# An antibody Fv against an AMIN-like domain protein

The starting design is an Fv that sits across strands and neighbouring loops of an AMIN-like domain-containing (lipo)protein from Micrococcaceae. Every structure and binding outcome here is a computed prediction, and none has been measured.

Target: MTNIRTGRHTCFDRMVLDLNGNPAGYSVKYVSELTGIGSGKEVSTTGGARLEILLKAGASPSYNPGATVKTLNYQTFRQQVWLGSFEGQTKVGMSTRARLPMRVFVLSGPDQGSRLVIDVAHYWY

Starting design: VH: EVKLQESGAELVKPGASVKLSCKASGYTFTDSVMDWVKQRPGQGLEWIGNIYPGAGDTNYNEKFKNKATLTVDTSSSTAYMQLSSLTSDDSAVYYCARYKFRFIGPNIALEIFWGQGTSVTVSS VL: DIVMTQSQKFMSTSVGDRVSITCKASQNIENELSWYQQKPGKSPKPLIYWASNRHTGVPDRFTGSRSGTDFTLTISNVQSEDLADYFCEQYDSYPVTFGAGTKLELK

This is the structural model for those sequences.
Amino acid sequence: MTNIRTGRHTCFDRMVLDLNGNPAGYSVKYVSELTGIGSGKEVSTTGGARLEILLKAGASPSYNPGATVKTLNYQTFRQQVWLGSFEGQTKVGMSTRARLPMRVFVLSGPDQGSRLVIDVAHYWY
Amino acid sequence: EVKLQESGAELVKPGASVKLSCKASGYTFTDSVMDWVKQRPGQGLEWIGNIYPGAGDTNYNEKFKNKATLTVDTSSSTAYMQLSSLTSDDSAVYYCARYKFRFIGPNIALEIFWGQGTSVTVSS
Amino acid sequence: DIVMTQSQKFMSTSVGDRVSITCKASQNIENELSWYQQKPGKSPKPLIYWASNRHTGVPDRFTGSRSGTDFTLTISNVQSEDLADYFCEQYDSYPVTFGAGTKLELK
């Protein structure tokens, strides 16, 4: 994993994890609390719901997550949370306004890399 | 069946304001976003903004943020757009459009329905 | 703002022909594009959403495709009722923007 990006779209908010190759595996699910990958300690967040993103790929040695908690004033996304990289796995959190519909998929590229995409809708349907 | 009934044609003086209405039926008013679009004769379409009737959240094109005000009345399933400080550049047909988005697994569904348009003519 | 360019203002065709109308985005918009048909004095009619999905009731002769930032609406077996203006709409990011349109005419 080389980068984490977020963007506002008209129908959903998008989070992208940039990867050097295809991921060995990933899990994206709503959880009651976000916990550090090694420590297991809860990281407190705003918002009514929390997505856990677990990626079976380590963070690049050159990747700098910056602040542990980054506040987003998006329609749905509230706080992006760095939960760590340990033993070839990376854990990231995203708190949201509410438990809203989401989708997860992988796009190929650029080059030999891939992009894990997480979209969360703005409202219930 | 989805219906968007827009208010009748308007002939207004420069400097005045006008409030256009868009009455929705045939769907749950709060499950969709309502967009407003401007079309001048022989010109392209310009997006004015939208409103989410359930929460009242709005998004405006910066070009129109000091021209248009979007509101809703959920009890009557009606969306409104007020245009202020009218000039000849505001003479156009104005559309409301209903926009329903949902995920279908890894794909999406999008249902779009446009009203018939309201003609606004600004004349001295 | 994302600019949607339809370089062809109008195209001449004949009934039964195959015609392709193009729309180019000024940046990557993924598949977040719709195509509309508009006839004089009428409101826009949605044809295609999400670059390639037909709206309900749209005939199979209308197809949408994407190559990078280039989007194409193809009309196979053109019918007389297909003579209209066609334009694209992007909804990747605000503000929502439209192409200027391409008028399809009979030869």

HC and LC mark the binder's heavy and light chains, and residues without either label belong to the target. Numbering is sequential along each chain, with no antibody scheme applied.

In CDR-H3, HC Phe101 lies against Cys11 and Phe12, HC Arg102 against Tyr125, and HC Phe103 on a mostly strand-built patch of Phe12, Pro101, Met102, Arg103, Asp119, Val120 and Ala121. CDR-H2 reaches Thr10, Gln75, His122 and Tyr123, while the light chain meets His9, Thr10 and Phe12. Each mutant is built from and compared with the reference, the best design so far.

## The heavy-chain aromatics and the light-chain edge

The first mutant combines HC Y52T in CDR-H2 with HC F101L in CDR-H3, and it is predicted to bind far worse. HC Tyr52 hydrogen-bonds to His122 and the Thr10 backbone while resting against His122 and Tyr123. Threonine probably cannot reach as far, and leucine offers Phe12 no ring. The mutant has no reliable pose, so the two effects cannot be separated.

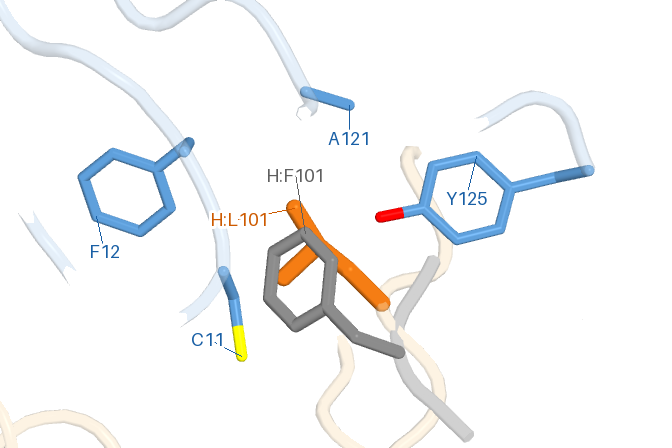
HC F101L beside Cys11, Phe12, Ala121 and Tyr125, with the old side chain gray, the new one orange and target residues blue. Each close-up shows one of several predicted models, with close polar atoms joined by dashes; the description keeps to bonds found in a majority of the models.

HC F103E with LC E30Q in CDR-L1 is also predicted to bind much worse. Glutamate would put a negative charge on a largely nonpolar patch near Asp119, a plausible cost. LC Glu30 only grazes Arg14, Leu107 and Arg115, though losing its charge near those arginines could matter too. No trustworthy pose emerges to settle the question.

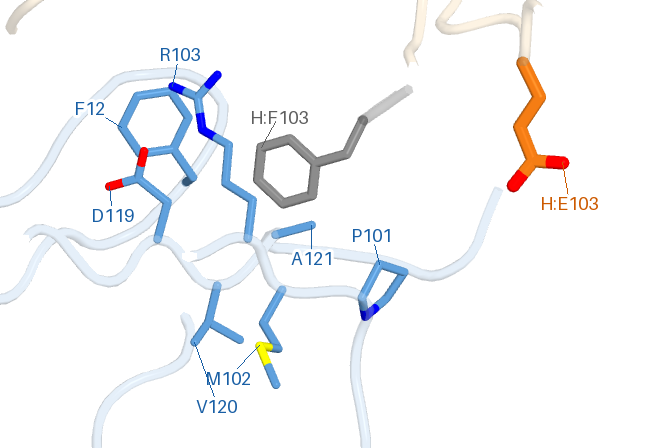
HC F103E laid onto the reference pose, with Phe12, Pro101 to Arg103 and Asp119 to Ala121.

Pairing HC F103R with LC Y94F in CDR-L3 makes predicted binding far worse. Arginine would bring a flexible, positive side chain up to the target's own Arg103, while LC Tyr94, which leans on Thr10, loses only its hydroxyl. The heavy-chain swap looks harsher, but that is chemical inference, since the mutant cannot be placed with confidence.

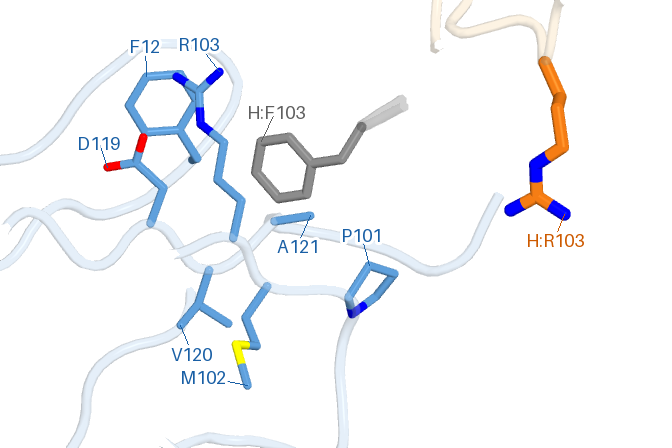
HC F103R superimposed on the reference pose, with target residues including Phe12, Arg103 and Asp119.

## Around Tyr123 and the His9 loop

With HC V33H in CDR-H1 and LC D92N in CDR-L3, the Fv is predicted to bind far better. HC Val33 has no lasting contact, whereas histidine reaches Tyr123, and neighbouring HC Ser32 now touches that ring too. LC Asn92 gives up the aspartate's backbone hydrogen bond to His9 and merely brushes Arg8, His9 and Thr10. Added packing on Tyr123 is a reasonable explanation, although neither swap is tested alone. Both carry forward into the new reference.

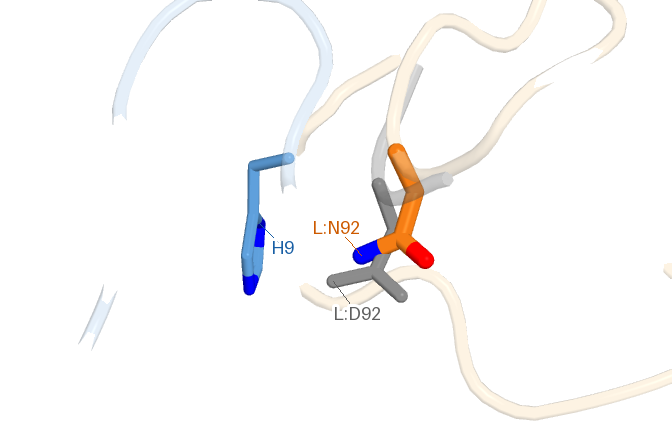
LC D92N next to His9.

HC F103S plus LC E32Y in CDR-L1 gives a mutant predicted to bind much worse. Serine is too small to cover the patch under HC Phe103, whose backbone also hydrogen-bonds to Tyr125 in this reference. LC Glu32 touches and hydrogen-bonds to His9, an arrangement that a bulky tyrosine may disrupt. The new pose is too uncertain to interpret.

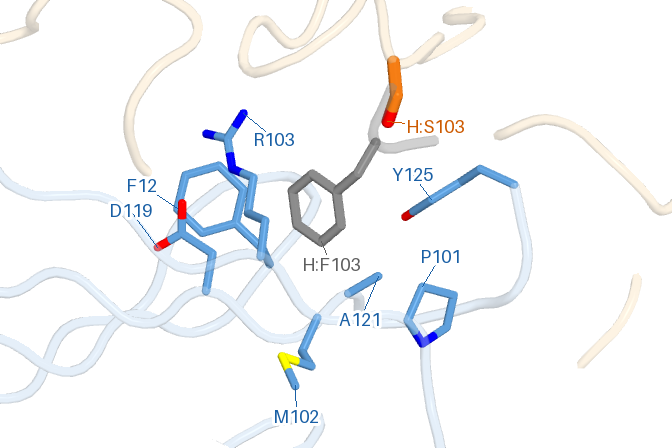
HC F103S with Phe12, Pro101 to Arg103, Asp119, Ala121 and Tyr125.

On its own, HC F101P is predicted to bind far worse. Proline touches Cys11 and Tyr123 but loses Phe12 and the backbone hydrogen bond to Tyr123. HC Ile108 and LC Glu32 pick up Phe12 and LC Tyr91 gains Cys11, while LC Glu32 releases His9 and LC Trp50 leaves Phe12. Removing the aromatic ring and constraining the backbone appears to unsettle both chains.

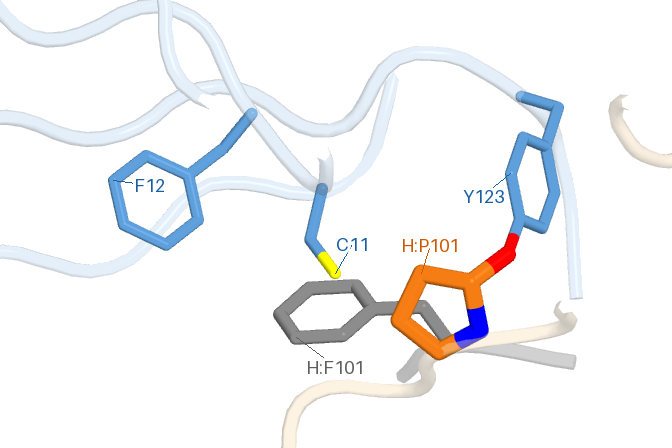
HC F101P beside Cys11, Phe12 and Tyr123.

Swapping HC S32V in CDR-H1 together with HC R102I in CDR-H3 leaves predicted binding much worse. Valine only skims Tyr123, where serine makes fuller contact, and isoleucine still lies against Tyr125. Both swaps replace polar side chains with branched, nonpolar ones, but the contacts do not explain so large a drop.

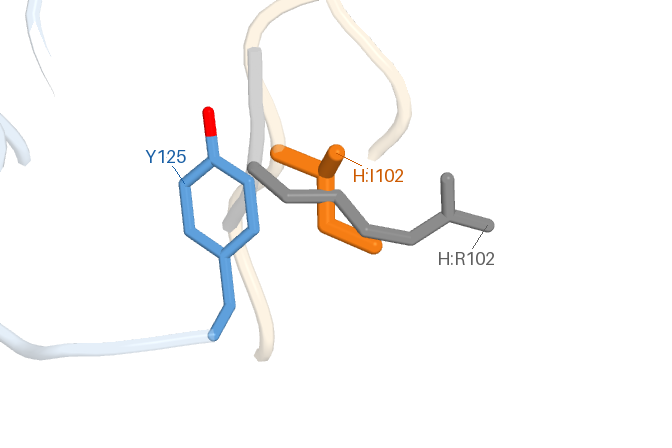
HC R102I alongside Tyr125.

The single swap LC V96L in CDR-L3 is predicted to bind better, and it joins the reference. Both side chains scarcely reach Thr10, so the effect is probably indirect, perhaps through the larger leucine adjusting how the loops sit. LC Asn92 gains a backbone-to-backbone hydrogen bond with Thr10, and HC Asp57 now touches and hydrogen-bonds to Tyr123. In exchange, HC Ser32 leaves Tyr123, and HC Asn59 loses hydrogen bonds to Arg8 and Gln75.

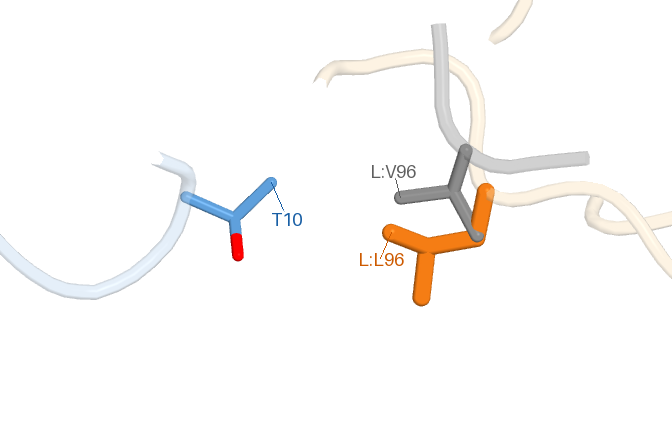
LC V96L near Thr10.

## CDR-H3 and the strand face

HC D31S in CDR-H1, combined with HC F101P, is predicted to bind worse. Serine makes glancing contact with Trp124 and Tyr125, where aspartate has no steady partner. Proline keeps Cys11 but trades Phe12 for Tyr125, and HC Phe103 loses Met102 and Asp119, suggesting a less snugly seated loop.

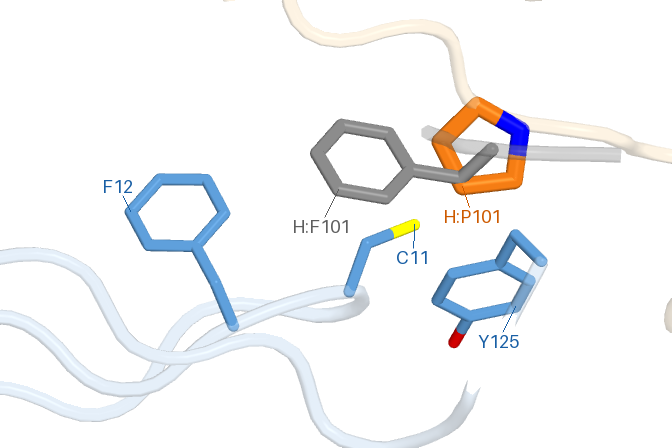
HC F101P with Cys11 and Tyr125.

For HC F103I with LC Y94V, the prediction is far worse binding. Smaller, branched side chains replace the rings on the strand patch and at Thr10, and no dependable pose results. Hydrophobicity alone seems insufficient at one or both positions.

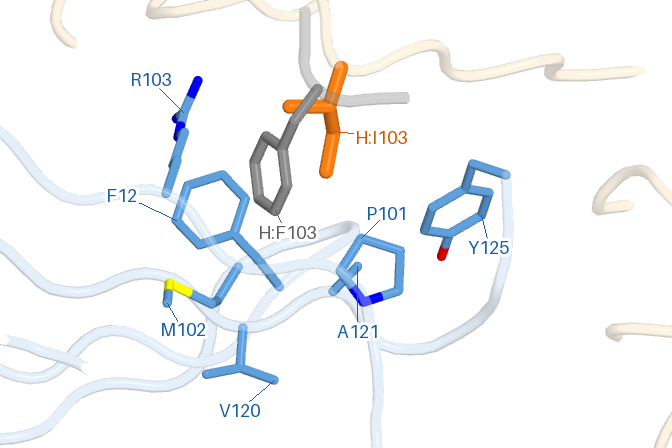
HC F103I among Phe12, Pro101 to Arg103, Val120, Ala121 and Tyr125.

A mutant carrying HC F103Y and, in CDR-L3, LC Y91F is predicted to bind much worse. LC Phe91 preserves the backbone hydrogen bond to Thr10. HC Tyr103, however, packs only against Arg103, Ala121 and Tyr125, and HC Phe101 loses Phe12, while HC Ile108 gains Cys11. The added hydroxyl may fit the nonpolar patch poorly and displace the ring.

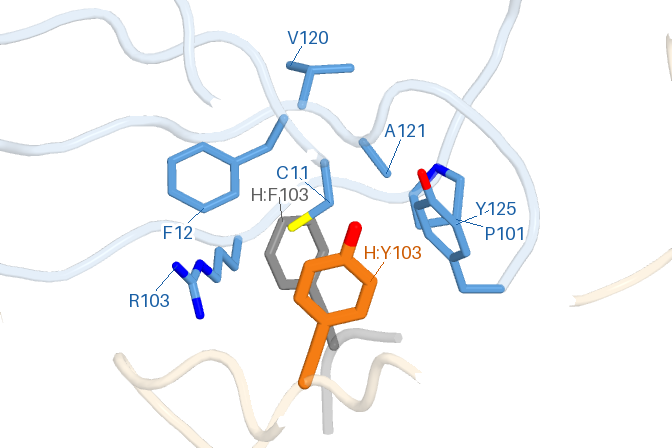
HC F103Y with Cys11, Phe12, Pro101, Arg103, Val120, Ala121 and Tyr125.

HC F101P alone, now in the reference containing LC Leu96, is predicted to bind far worse. Proline again exchanges Phe12 for Tyr125, and HC Phe103 loses Asp119. The drop is milder when HC D31S accompanies it, so that serine may partly compensate.

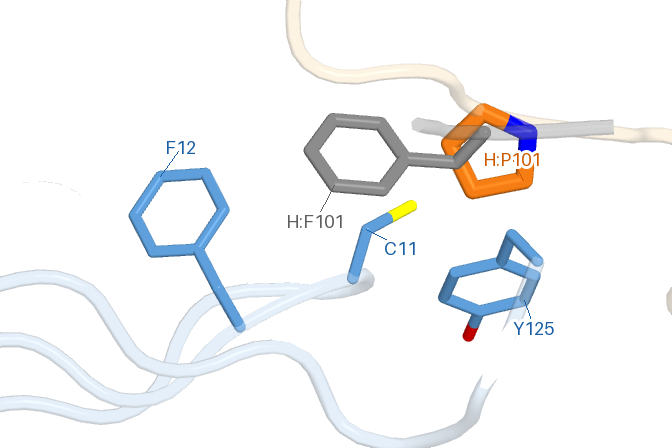
HC F101P shown against Cys11 and Tyr125.

Together, HC Y52F and HC F103Y make predicted binding far worse. HC Phe52 keeps the tyrosine's contact with Tyr123 and adds Tyr125. HC Tyr103 holds only Arg103 and Ala121, and HC Phe101 again loses Phe12. Seeing this pattern with different partner swaps strengthens the suspicion that the added hydroxyl is responsible.

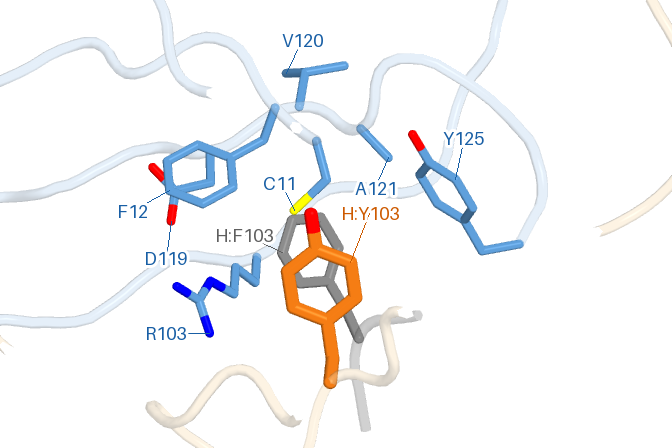
HC F103Y beside Cys11, Phe12, Arg103, Asp119 to Ala121 and Tyr125.

HC I112V, at the base of CDR-H3, is predicted to bind worse. Neither side chain contacts the target consistently, yet HC Phe101 loses Phe12, and HC Phe103 gains Cys11 at the expense of Met102 and Asp119. Isoleucine's extra carbon may help support the loop from behind.

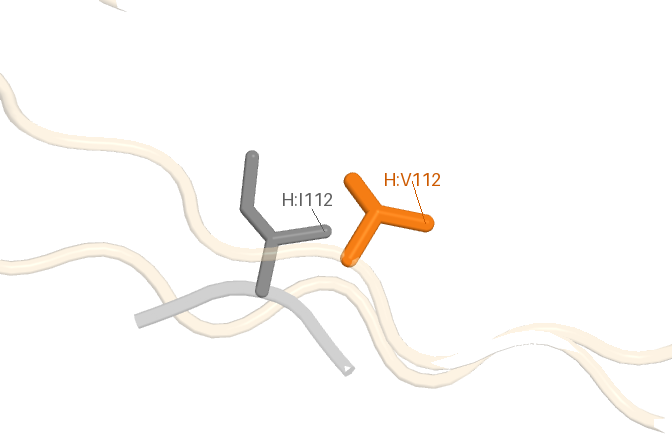
HC I112V, with no target residue close enough to draw.

Combining HC F103L with LC L96Y yields much worse predicted binding. Leucine lacks the flat face that phenylalanine lays on the strands, and tyrosine may crowd a position where LC Leu96 hardly meets Thr10. Without a credible pose, either could contribute.

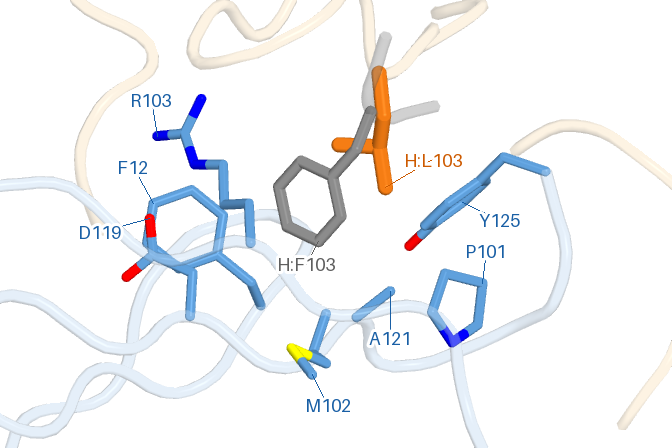
HC F103L with Phe12, Pro101 to Arg103, Asp119, Ala121 and Tyr125.

## The whole interface

The best design carries HC V33H, LC D92N and LC V96L. It is predicted to bind far better than the start, with a confidently modelled interface.

Final design: VH: EVKLQESGAELVKPGASVKLSCKASGYTFTDSHMDWVKQRPGQGLEWIGNIYPGAGDTNYNEKFKNKATLTVDTSSSTAYMQLSSLTSDDSAVYYCARYKFRFIGPNIALEIFWGQGTSVTVSS VL: DIVMTQSQKFMSTSVGDRVSITCKASQNIENELSWYQQKPGKSPKPLIYWASNRHTGVPDRFTGSRSGTDFTLTISNVQSEDLADYFCEQYNSYPLTFGAGTKLELK

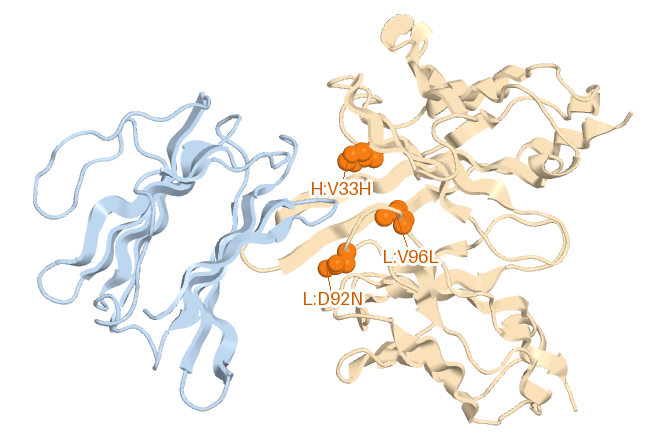
The final complex, with the target pale blue, the binder pale orange and side chains that differ from the start as orange spheres.

The predictions favor a nonpolar, aromatic centre, with HC Phe103 on the strand patch and HC Phe101 and LC Trp50 against Phe12. Every mutant replacing HC Phe103 is predicted to bind far worse, though each also carries another swap.

Around that centre, they favor rings and polar partners. HC His33, HC Tyr52 and HC Asp57 gather around Tyr123, and HC Arg102 lies along Tyr125. LC Glu30 forms a salt bridge with Arg14, and LC Glu32 hydrogen-bonds to His9. Thr10 meets the ring of LC Tyr94 and the backbones of LC Tyr91 and LC Asn92. Behind the contacts, LC Leu96 and HC Ile112 are each preferred to valine.

The predictions argue against proline at HC 101, against charged, small, aliphatic or hydroxyl-bearing replacements at HC 103, and against swaps that draw the CDR-H3 rings away from Phe12.